A nanobody against a GAF domain-containing protein from Microbacteriaceae

The surface we looked at lay on a GAF domain-containing protein from Microbacteriaceae, where a helix runs beside stretches of strand and loop. It offered a nanobody a patch of methionines and valines, bordered by mostly acidic residues.

The target had this sequence: MGMTHTIRPSDPRLSRDRVLATDADMHELIELLLERANQRQVWLFVFDDAQRVVGPLMPMDDFPESPDGLVETDDLGLVSVPHVFVDRAGMVCEVLGAASIALVWERRGSEKFTAEDRAWARALAHEATEHGPRLRAQFVLHDTGLRQLTPDDYA

The nanobody started from this one: EVQLLESGGGLVQPGGSLRLSCAASGRNLSRFDWGWFRQAPGKGREFVATIRASGGRTYYGDSVKGRFTISRDNSKNTAYLQMNSLRAEDTAVYYCAAQPGGFFNPRDEETYIYWGQGTQVTVSS

Predicted starting complex, target first:
Amino acid sequence: MGMTHTIRPSDPRLSRDRVLATDADMHELIELLLERANQRQVWLFVFDDAQRVVGPLMPMDDFPESPDGLVETDDLGLVSVPHVFVDRAGMVCEVLGAASIALVWERRGSEKFTAEDRAWARALAHEATEHGPRLRAQFVLHDTGLRQLTPDDYA
Amino acid sequence: EVQLLESGGGLVQPGGSLRLSCAASGRNLSRFDWGWFRQAPGKGREFVATIRASGGRTYYGDSVKGRFTISRDNSKNTAYLQMNSLRAEDTAVYYCAAQPGGFFNPRDEETYIYWGQGTQVTVSS
């Protein structure tokens, strides 16, 4: 992983064989892997049908502040950035044999959700429901840790 | 099954040129970014170049900027790396790779999900 975060592969809590059956399981693994925010990016985590993390950690750092804009694409036409993201997440799932995903929104700041956090989480949840892989959870990685965004937080 | 196959590697003198090709089979990669990475003996894998699926935007590693040019031909499901002004330090195994087109970091090998087996480039007098 060529990202800014350091991972200790000998920690048994980081085993690729670990079944992440609950949101708490995902929270623990993600926090151990990423720890705390050091830049603005989003992480795609993918899971197989036995709920084990598969493939590499996949960060993306070039996305707009607002999910509302449209982009022209060669394959999807004029669509929103969340739409493209979910489509590409689906392609990753297909390639890796994954069944579901989680998203981690990394940004500097406190544990309090911002309007941007909520807008992005809502947009991604909507697009995933419409045409994406199953979205198990979304999280914000902030200056001191990881906090889960639930549907109530962004509805 | 998707396979990426590199070709065009070989032995070349300093200052020379080579053109690498990477042909994909099993899936049309027009919606993918293509990347080239290299690994010299005893070193980690190094980012060389990426060309985006949309718009054709290109990215290069600092050590190859101005000397290497990445391109793609979607009709042949193929990417290319033109390597000019080759130096001894360009000696490496060169890997092509592909990632879904979009917002993934072009320089991060972890986001590339298809990989070739590599082709050797040796630059020596």
């Amino acid at each position: 992983m060529g990202m800014t975060h350091t991972i200790r592969p000998s920690d048994p809590r980081l085993s690729r064989d670990r079944v992440l059956a609950t949101d708490a399981d995902m929270h623990e693994l993600i926090e151990l892997l990423l720890e705390r925010a050091n830049q603005r990016q989003v992480w795609l985590f993918v899971f197989d049908d036995a709920q084990r993390v598969v493939g590499p950690l996949m960060p993306m750092d070039d996305f707009p502040e607002s999910p509302d804009g449209l982009v022209e694409t060669d394959d999807l036409g004029l669509v929103s950035v969340p739409h493209v993201f979910v489509d590409r997440a689906g392609m990753v799932c297909e390639v890796l044999g994954a069944a579901s995903i989680a998203l981690v929104w990394e940004r500097r700041g406190s544990e309090k959700f911002t309007a941007e956090d909520r807008a992005w989480a809502r947009a991604l949840a909507h697009e995933a429901t419409e045409h994406g892989p199953r979205l198990r959870a979304q999280f914000v990685l902030h200056d001191t840790g990881l906090r889960q965004l639930t549907p109530d937080d962004y509805a | 099954e998707v396979q990426l196959l590199e070709s065009g590697g070989g032995l070349v003198q300093p200052g020379g040129s080579l053109r690498l090709s990477c042909a994909a089979s099993g899936r049309n990669l027009s919606r993918f970014d293509w990347g080239w990475f290299r690994q010299a003996p005893g070193k980690g894998r190094e980012f060389v170049a990426t060309i985006r699926a949309s718009g054709g935007r290109t990215y290069y590693g600092d050590s190859v900027k101005g000397r290497f040019t990445i391109s793609r031909d979607n009709s042949k499901n193929t990417a290319y790396l033109q390597m000019n002004s080759l130096r001894a330090e360009d000696t490496a195994v060169y890997y092509c790779a592909a990632q879904p087109g979009g917002f993934f970091n072009p320089r991060d090998e972890e986001t590339y999900i298809y990989w070739g087996q590599g082709t050797q480039v040796t630059v020596s007098s």

Residues were numbered sequentially along each chain, not by an antibody scheme. Every structure and outcome here came from a model's predictions, and none was checked at the bench.

At the outset, the binder's CDR3 lay across the hydrophobic patch, while Arg27 and Arg31 of CDR1 formed salt bridges with the target's acids. Each mutant was made from the best design so far, the working design, and compared with it.

1. We began with p.Phe103Tyr in CDR3, where the phenylalanine rested on the target's Met60, Val81 and Val84. The change was predicted to be beneficial, and we carried it forward. Tyrosine kept those contacts, reached the target's Asp62 and Phe63, and made a backbone-to-backbone hydrogen bond with its Asp61. A ring with a polar tip probably suited this boundary between hydrophobic and acidic surface.

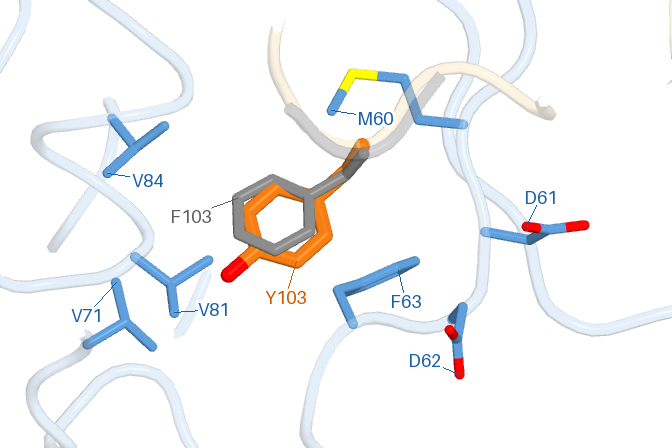
The binder's p.Phe103Tyr change near target Met60, Asp61, Asp62, Phe63, Val81 and Val84, with the old side chain gray, the new one orange and the target's residues blue. Each close-up shows one of several predicted models, with close polar atoms joined by dashes; the text counts only contacts that most of the models share.

2. At the same position, p.Tyr103Gly removed the ring that spanned the target's Met60, Asp62, Phe63, Val81 and Val84. This mutant was less likely to bind, by the model, and Tyr103 stayed. No reliable placement of the binder emerged. Glycine presumably gave up the packing that either aromatic ring supplied, and may have loosened the loop too.

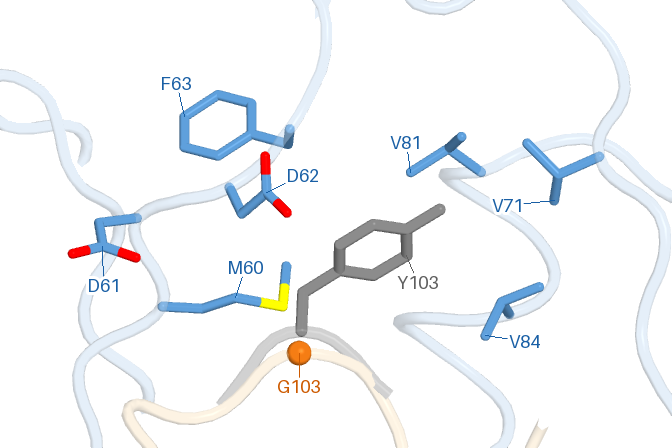
The binder's p.Tyr103Gly change, with target Met60, Asp62, Phe63, Val81 and Val84.

3. Nearby in CDR3, p.Gly101Leu replaced a glycine whose backbone was hydrogen-bonded to the target's Arg88. The calculation strongly disfavored it, so we kept glycine. The model could not dock this mutant with confidence, leaving no contacts to interpret. A branched, greasy side chain may have been a poor match for the charged surroundings.

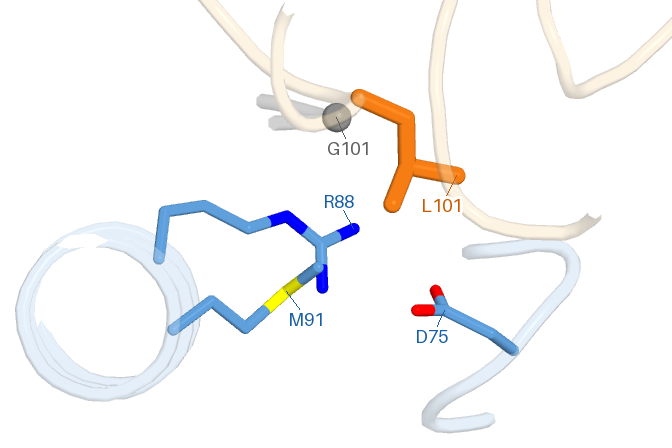
The binder's p.Gly101Leu change, with target Asp75, Arg88 and Met91.

4. The next mutant combined p.Ser54Glu in CDR2 with p.Phe104Asp in CDR3. The serine had hydrogen-bonded to the backbone of the target's Asp74, and the phenylalanine had nestled among its Leu44, Met58, Met60 and Val92. The pair scored far below the working design and was dropped. Again the binding position was uncertain. Burying an aspartate among hydrophobic residues would be costly, and glutamate could have been repelled by the target's Asp74, but we could not separate the effects.

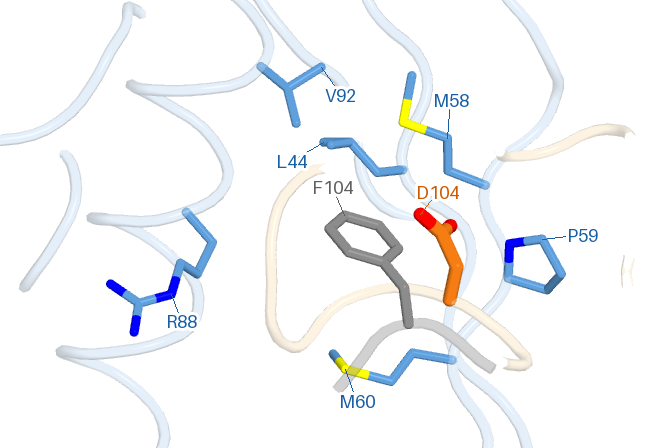
The binder's p.Phe104Asp change, with target Leu44, Met58, Met60 and Val92.

5. With p.Gly101Arg we returned to the glycine whose backbone met the target's Arg88. The change was predicted to be neutral and was not kept. Arginine formed salt bridges with the target's Asp74 and Asp75, but lay against the like-charged Arg88, and CDR2 lost its bonds to the target's Asp74 and Asp62. Gains and losses plausibly cancelled. So a large side chain could fit here, and leucine's difficulty had probably been its shape or lack of polarity.

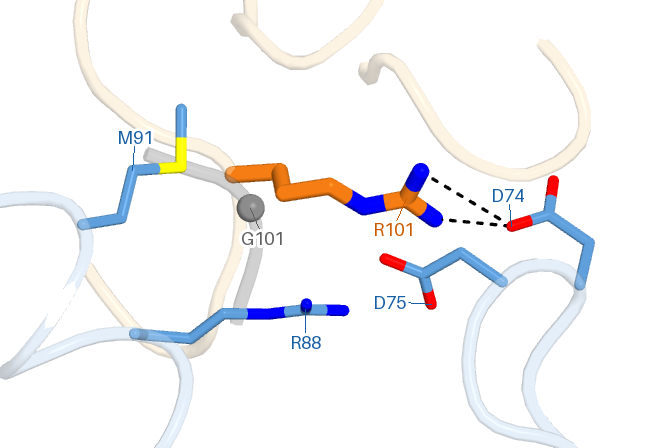
The binder's p.Gly101Arg change, with target Asp74, Asp75 and Arg88.

6. In CDR2, p.Tyr59Asn shortened a residue that only grazed the target's Asp62. The mutant scored level with the working design, which we retained. Asparagine made no lasting contact, and a few interactions elsewhere slipped away. The tyrosine apparently contributed little at this stage.

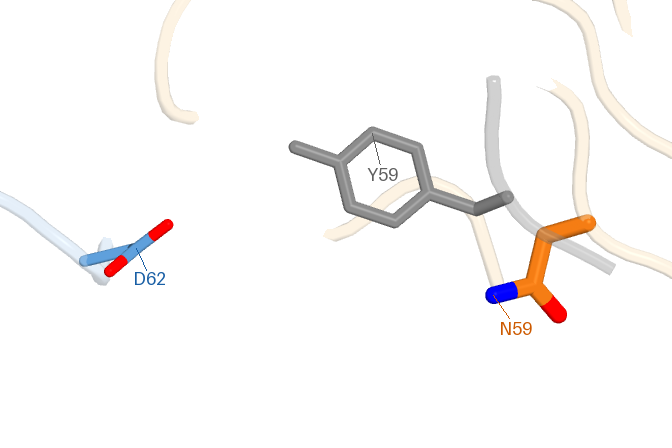
The binder's p.Tyr59Asn change, with target Asp62.

7. Then came p.Glu110Asn, at a CDR3 glutamate that brushed the target's Pro56 and Leu57. The calculation favored this change, and it joined the working design. Asparagine settled against the target's Pro56, while the binder's Asp108 met Pro59, and its Pro100 shifted from the target's Val92 to Arg88 and Met91. A shorter, uncharged side chain may have let the loop sit more comfortably on an acidic protein.

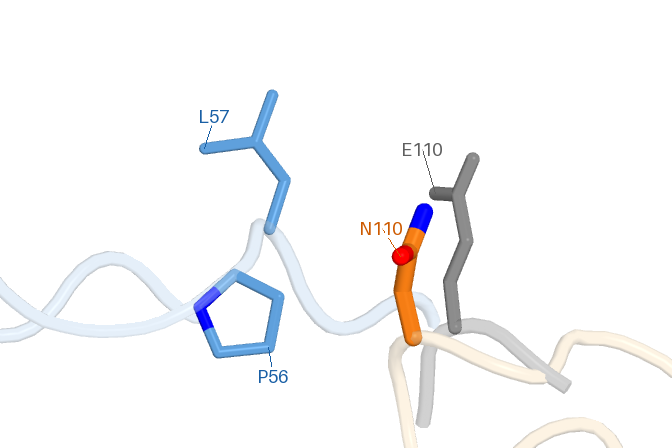
The binder's p.Glu110Asn change, with target Pro56 and Leu57.

8. Further along CDR3, p.Ile113Leu altered a side chain lying on the target's Met58 and Val95. By the model, the mutant was more likely to bind, so we adopted it. Leucine held both contacts and added the target's Val92. Since the two residues are isomers, the likely explanation was shape: branching farther from the backbone fitted the patch better.

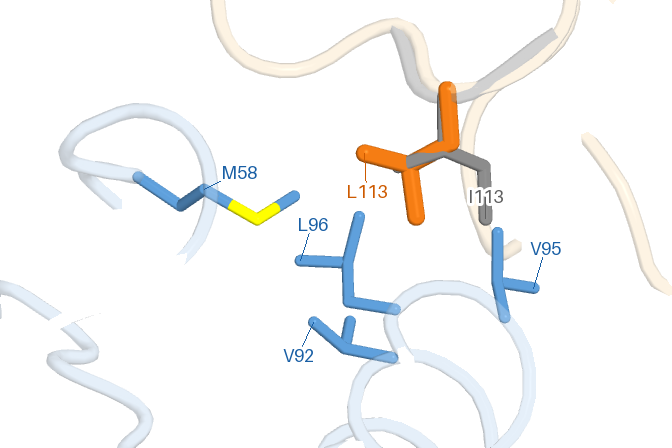
The binder's p.Ile113Leu change, with target Met58, Val92 and Val95.

9. Two adjacent CDR3 changes followed, p.Phe104Trp and p.Asn105Gly. The phenylalanine had sat among the target's Leu44, Met58, Met60 and Val92, while the asparagine lay on its Pro59 and shared a backbone hydrogen bond with it. Together they were predicted to be strongly deleterious, and we discarded them. Tryptophan kept the old contacts and added Pro59, but glycine lost the hydrogen bond, and the binder's Asp108 and Asn110 came away from the target. A bulkier ring, a floppier backbone or both could have unseated this stretch.

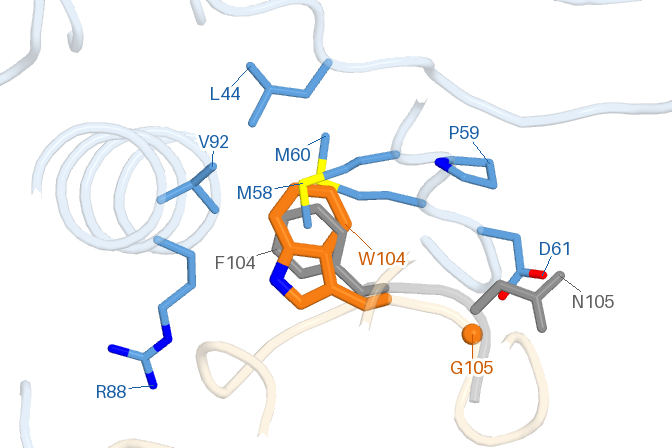
The binder's p.Phe104Trp and p.Asn105Gly changes, with target Leu44, Met58, Pro59, Met60 and Val92.

10. Another mutant carried p.Asn28Ser and p.Phe32Tyr in CDR1, plus p.Ala53Ser in CDR2. The asparagine had no regular partner, the phenylalanine leaned on the target's Met91, and the alanine skimmed its Asp74. The combination scored above the working design and replaced it. Ser28 remained free, Tyr32 stayed on Met91, and Ser53 only lightly met the target's Asp74 and Arg88. Elsewhere, the binder's Pro100 regained the target's Val92, and its Arg31 lost a salt bridge to Asp75. These contacts did not explain the gain, and no single change could claim it.

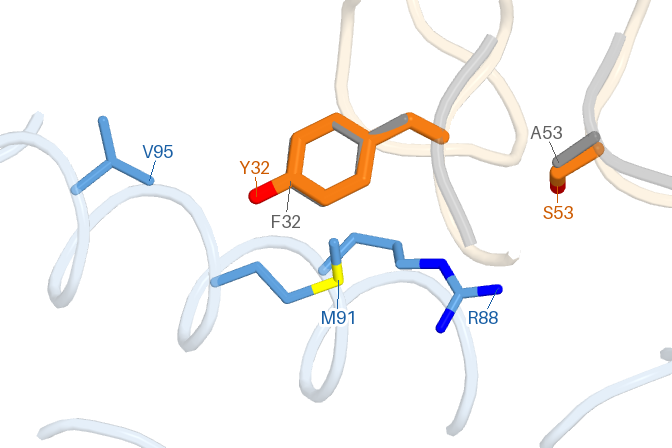
The binder's p.Phe32Tyr and p.Ala53Ser changes, with target Arg88, Met91 and Val95.

11. Next, p.Ser54Ile replaced the CDR2 serine that touched the target's Thr73 and hydrogen-bonded to the backbone of Asp74. The model found it about equally likely to bind, and serine stayed. Isoleucine packed against the target's Thr73 and Val84 but gave up the hydrogen bond, and the binder's Arg31 lost its salt bridge to Asp87. It looked like an even trade of polar contact for hydrophobic contact.

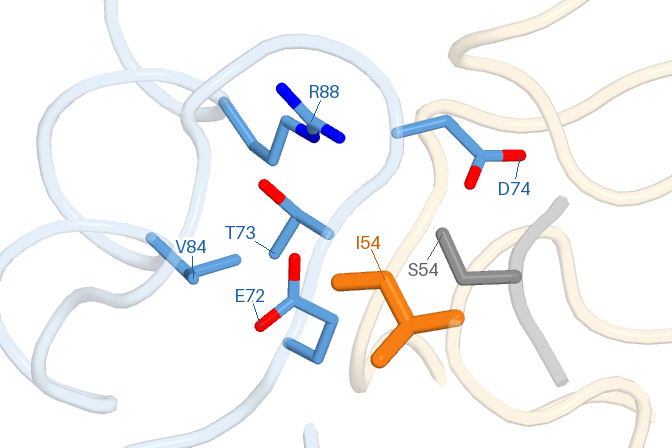
The binder's p.Ser54Ile change, with target Thr73, Asp74 and Val84.

12. We then saw p.Arg52Lys with p.Ser54Phe, both in CDR2. The arginine had no consistent partner, and the serine still engaged the target's Thr73 and Asp74. The calculation neither favored nor disfavored the pair, and we left it behind. Lysine found no partner either, while phenylalanine covered the target's Val71, Thr73 and Val84. As with isoleucine, extra packing may only have repaid the lost hydrogen bond.

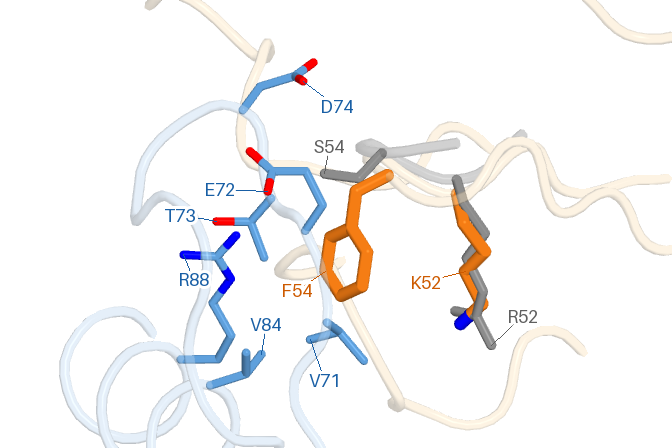
The binder's p.Arg52Lys and p.Ser54Phe changes, with target Val71, Thr73, Asp74 and Val84.

13. The changes p.Tyr32Glu and p.Ser53Asn affected the CDR1 ring on the target's Met91 and the CDR2 serine at the fringe of its Asp74 and Arg88. Their predicted effect was neutral, so the working design stood. Glutamate still lay on Met91, and asparagine hydrogen-bonded to the target's Asp75. However, the binder's Arg27 lost its salt bridge to Glu94, and its Tyr103 and Phe104 lost some packing, perhaps offsetting the new bond.

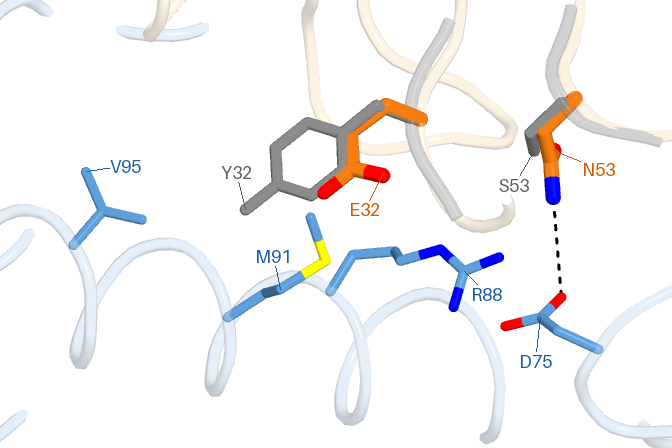
The binder's p.Tyr32Glu and p.Ser53Asn changes, with target Asp75, Arg88 and Met91.

14. In p.Arg57Lys, the original CDR2 arginine was by now only just within reach of the target's Asp62. This mutant scored about the same as the working design and was not adopted. Lysine made a salt bridge with Asp62, and the binder's Arg31 recovered its own with Asp75. Such ion pairs probably added little because water competes well for exposed charges.

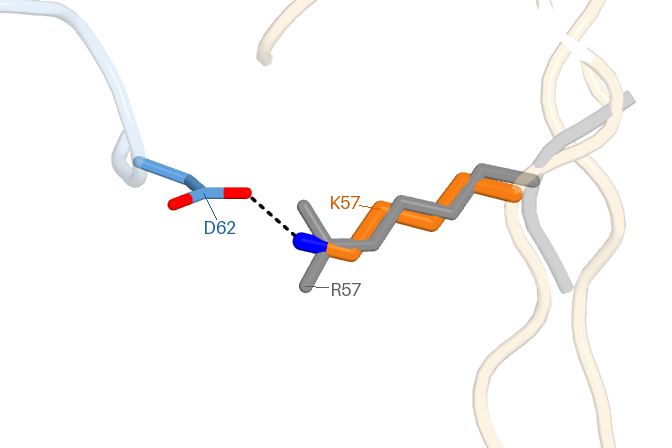
The binder's p.Arg57Lys change, with target Asp62.

15. Now p.Trp34Met in CDR1 was paired with p.Ser54Ile. The tryptophan had no sustained target contact, and the serine met the target's Thr73 and the backbone of Asp74. The pair was predicted to be beneficial and became the working design. Met34 also stayed off the target, while Ile54 packed on its Val71, Thr73 and Val84. The binder's Arg52 gained salt bridges with Asp61 and Asp62, and its Ser30 reached Asp74, though CDR3 shed some packing. Isoleucine alone had been neutral in this same background, so methionine appeared to matter, alone or jointly, perhaps by repositioning the loops from within.

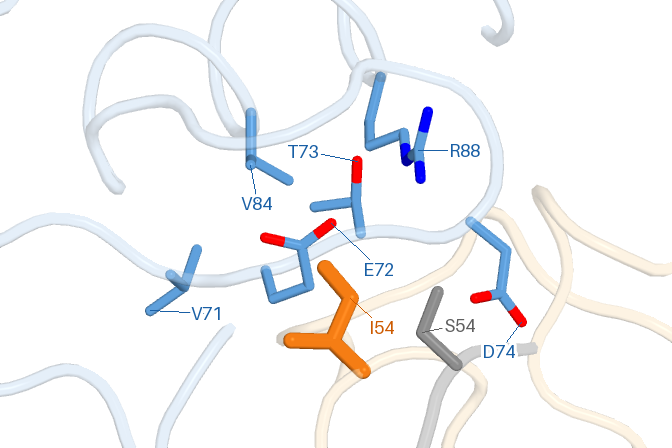
The binder's p.Ser54Ile change, with target Val71, Thr73, Asp74 and Val84.

16. With p.Ile54Phe, a ring replaced the CDR2 isoleucine lying on the target's Val71, Thr73 and Val84. The mutant was no more or less likely to bind, by the model, and we kept isoleucine. Phenylalanine touched the same residues, suggesting that this site accepted either hydrophobic shape.

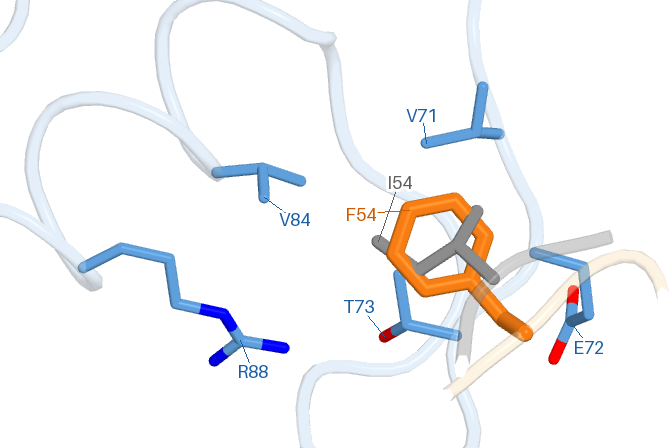
The binder's p.Ile54Phe change, with target Val71, Thr73 and Val84.

The best design overall was mutant 15, which scored far above the start and had a confidently predicted interface. It carried p.Asn28Ser, p.Phe32Tyr, p.Trp34Met, p.Ala53Ser, p.Ser54Ile, p.Phe103Tyr, p.Glu110Asn and p.Ile113Leu.

Its sequence was: EVQLLESGGGLVQPGGSLRLSCAASGRSLSRYDMGWFRQAPGKGREFVATIRSIGGRTYYGDSVKGRFTISRDNSKNTAYLQMNSLRAEDTAVYYCAAQPGGYFNPRDENTYLYWGQGTQVTVSS

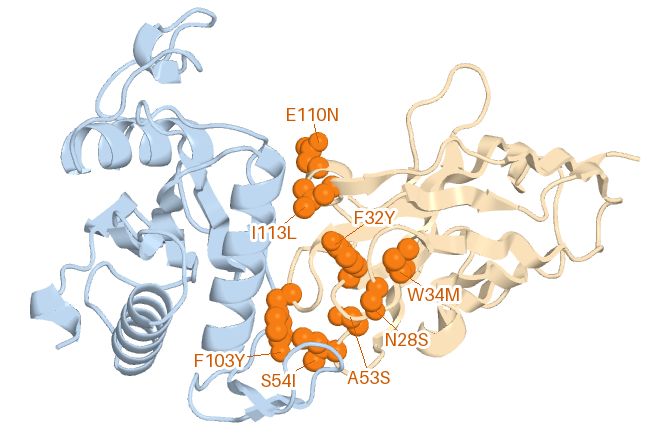
The whole final complex, with the target pale blue, the binder pale orange and the side chains that differ from the start as orange spheres.

So what did this target want? The predictions favored a CDR3 fitted closely to its hydrophobic patch. That meant tyrosine at binder position 103, between the target's valines and acidic loop, and leucine at 113 against Val92 and Val95. Phe104 occupied the site formed by the target's Leu44, Met58, Met60 and Val92, with Asn105 bonded to the backbone of Pro59, although neither was changed alone. At binder position 110, neutral asparagine was preferred to glutamate.

Around that core, the predictions were more permissive. Binder position 54 accepted serine, isoleucine or phenylalanine, and the gain with isoleucine came only alongside Met34. Arginines at binder positions 27, 31, 52 and 57 complemented the acidic rim, but extra salt bridges alone did not bring a predicted gain. The calculations argued against glycine at binder position 103, leucine at 101, and the combinations Glu54 with Asp104 and Trp104 with Gly105.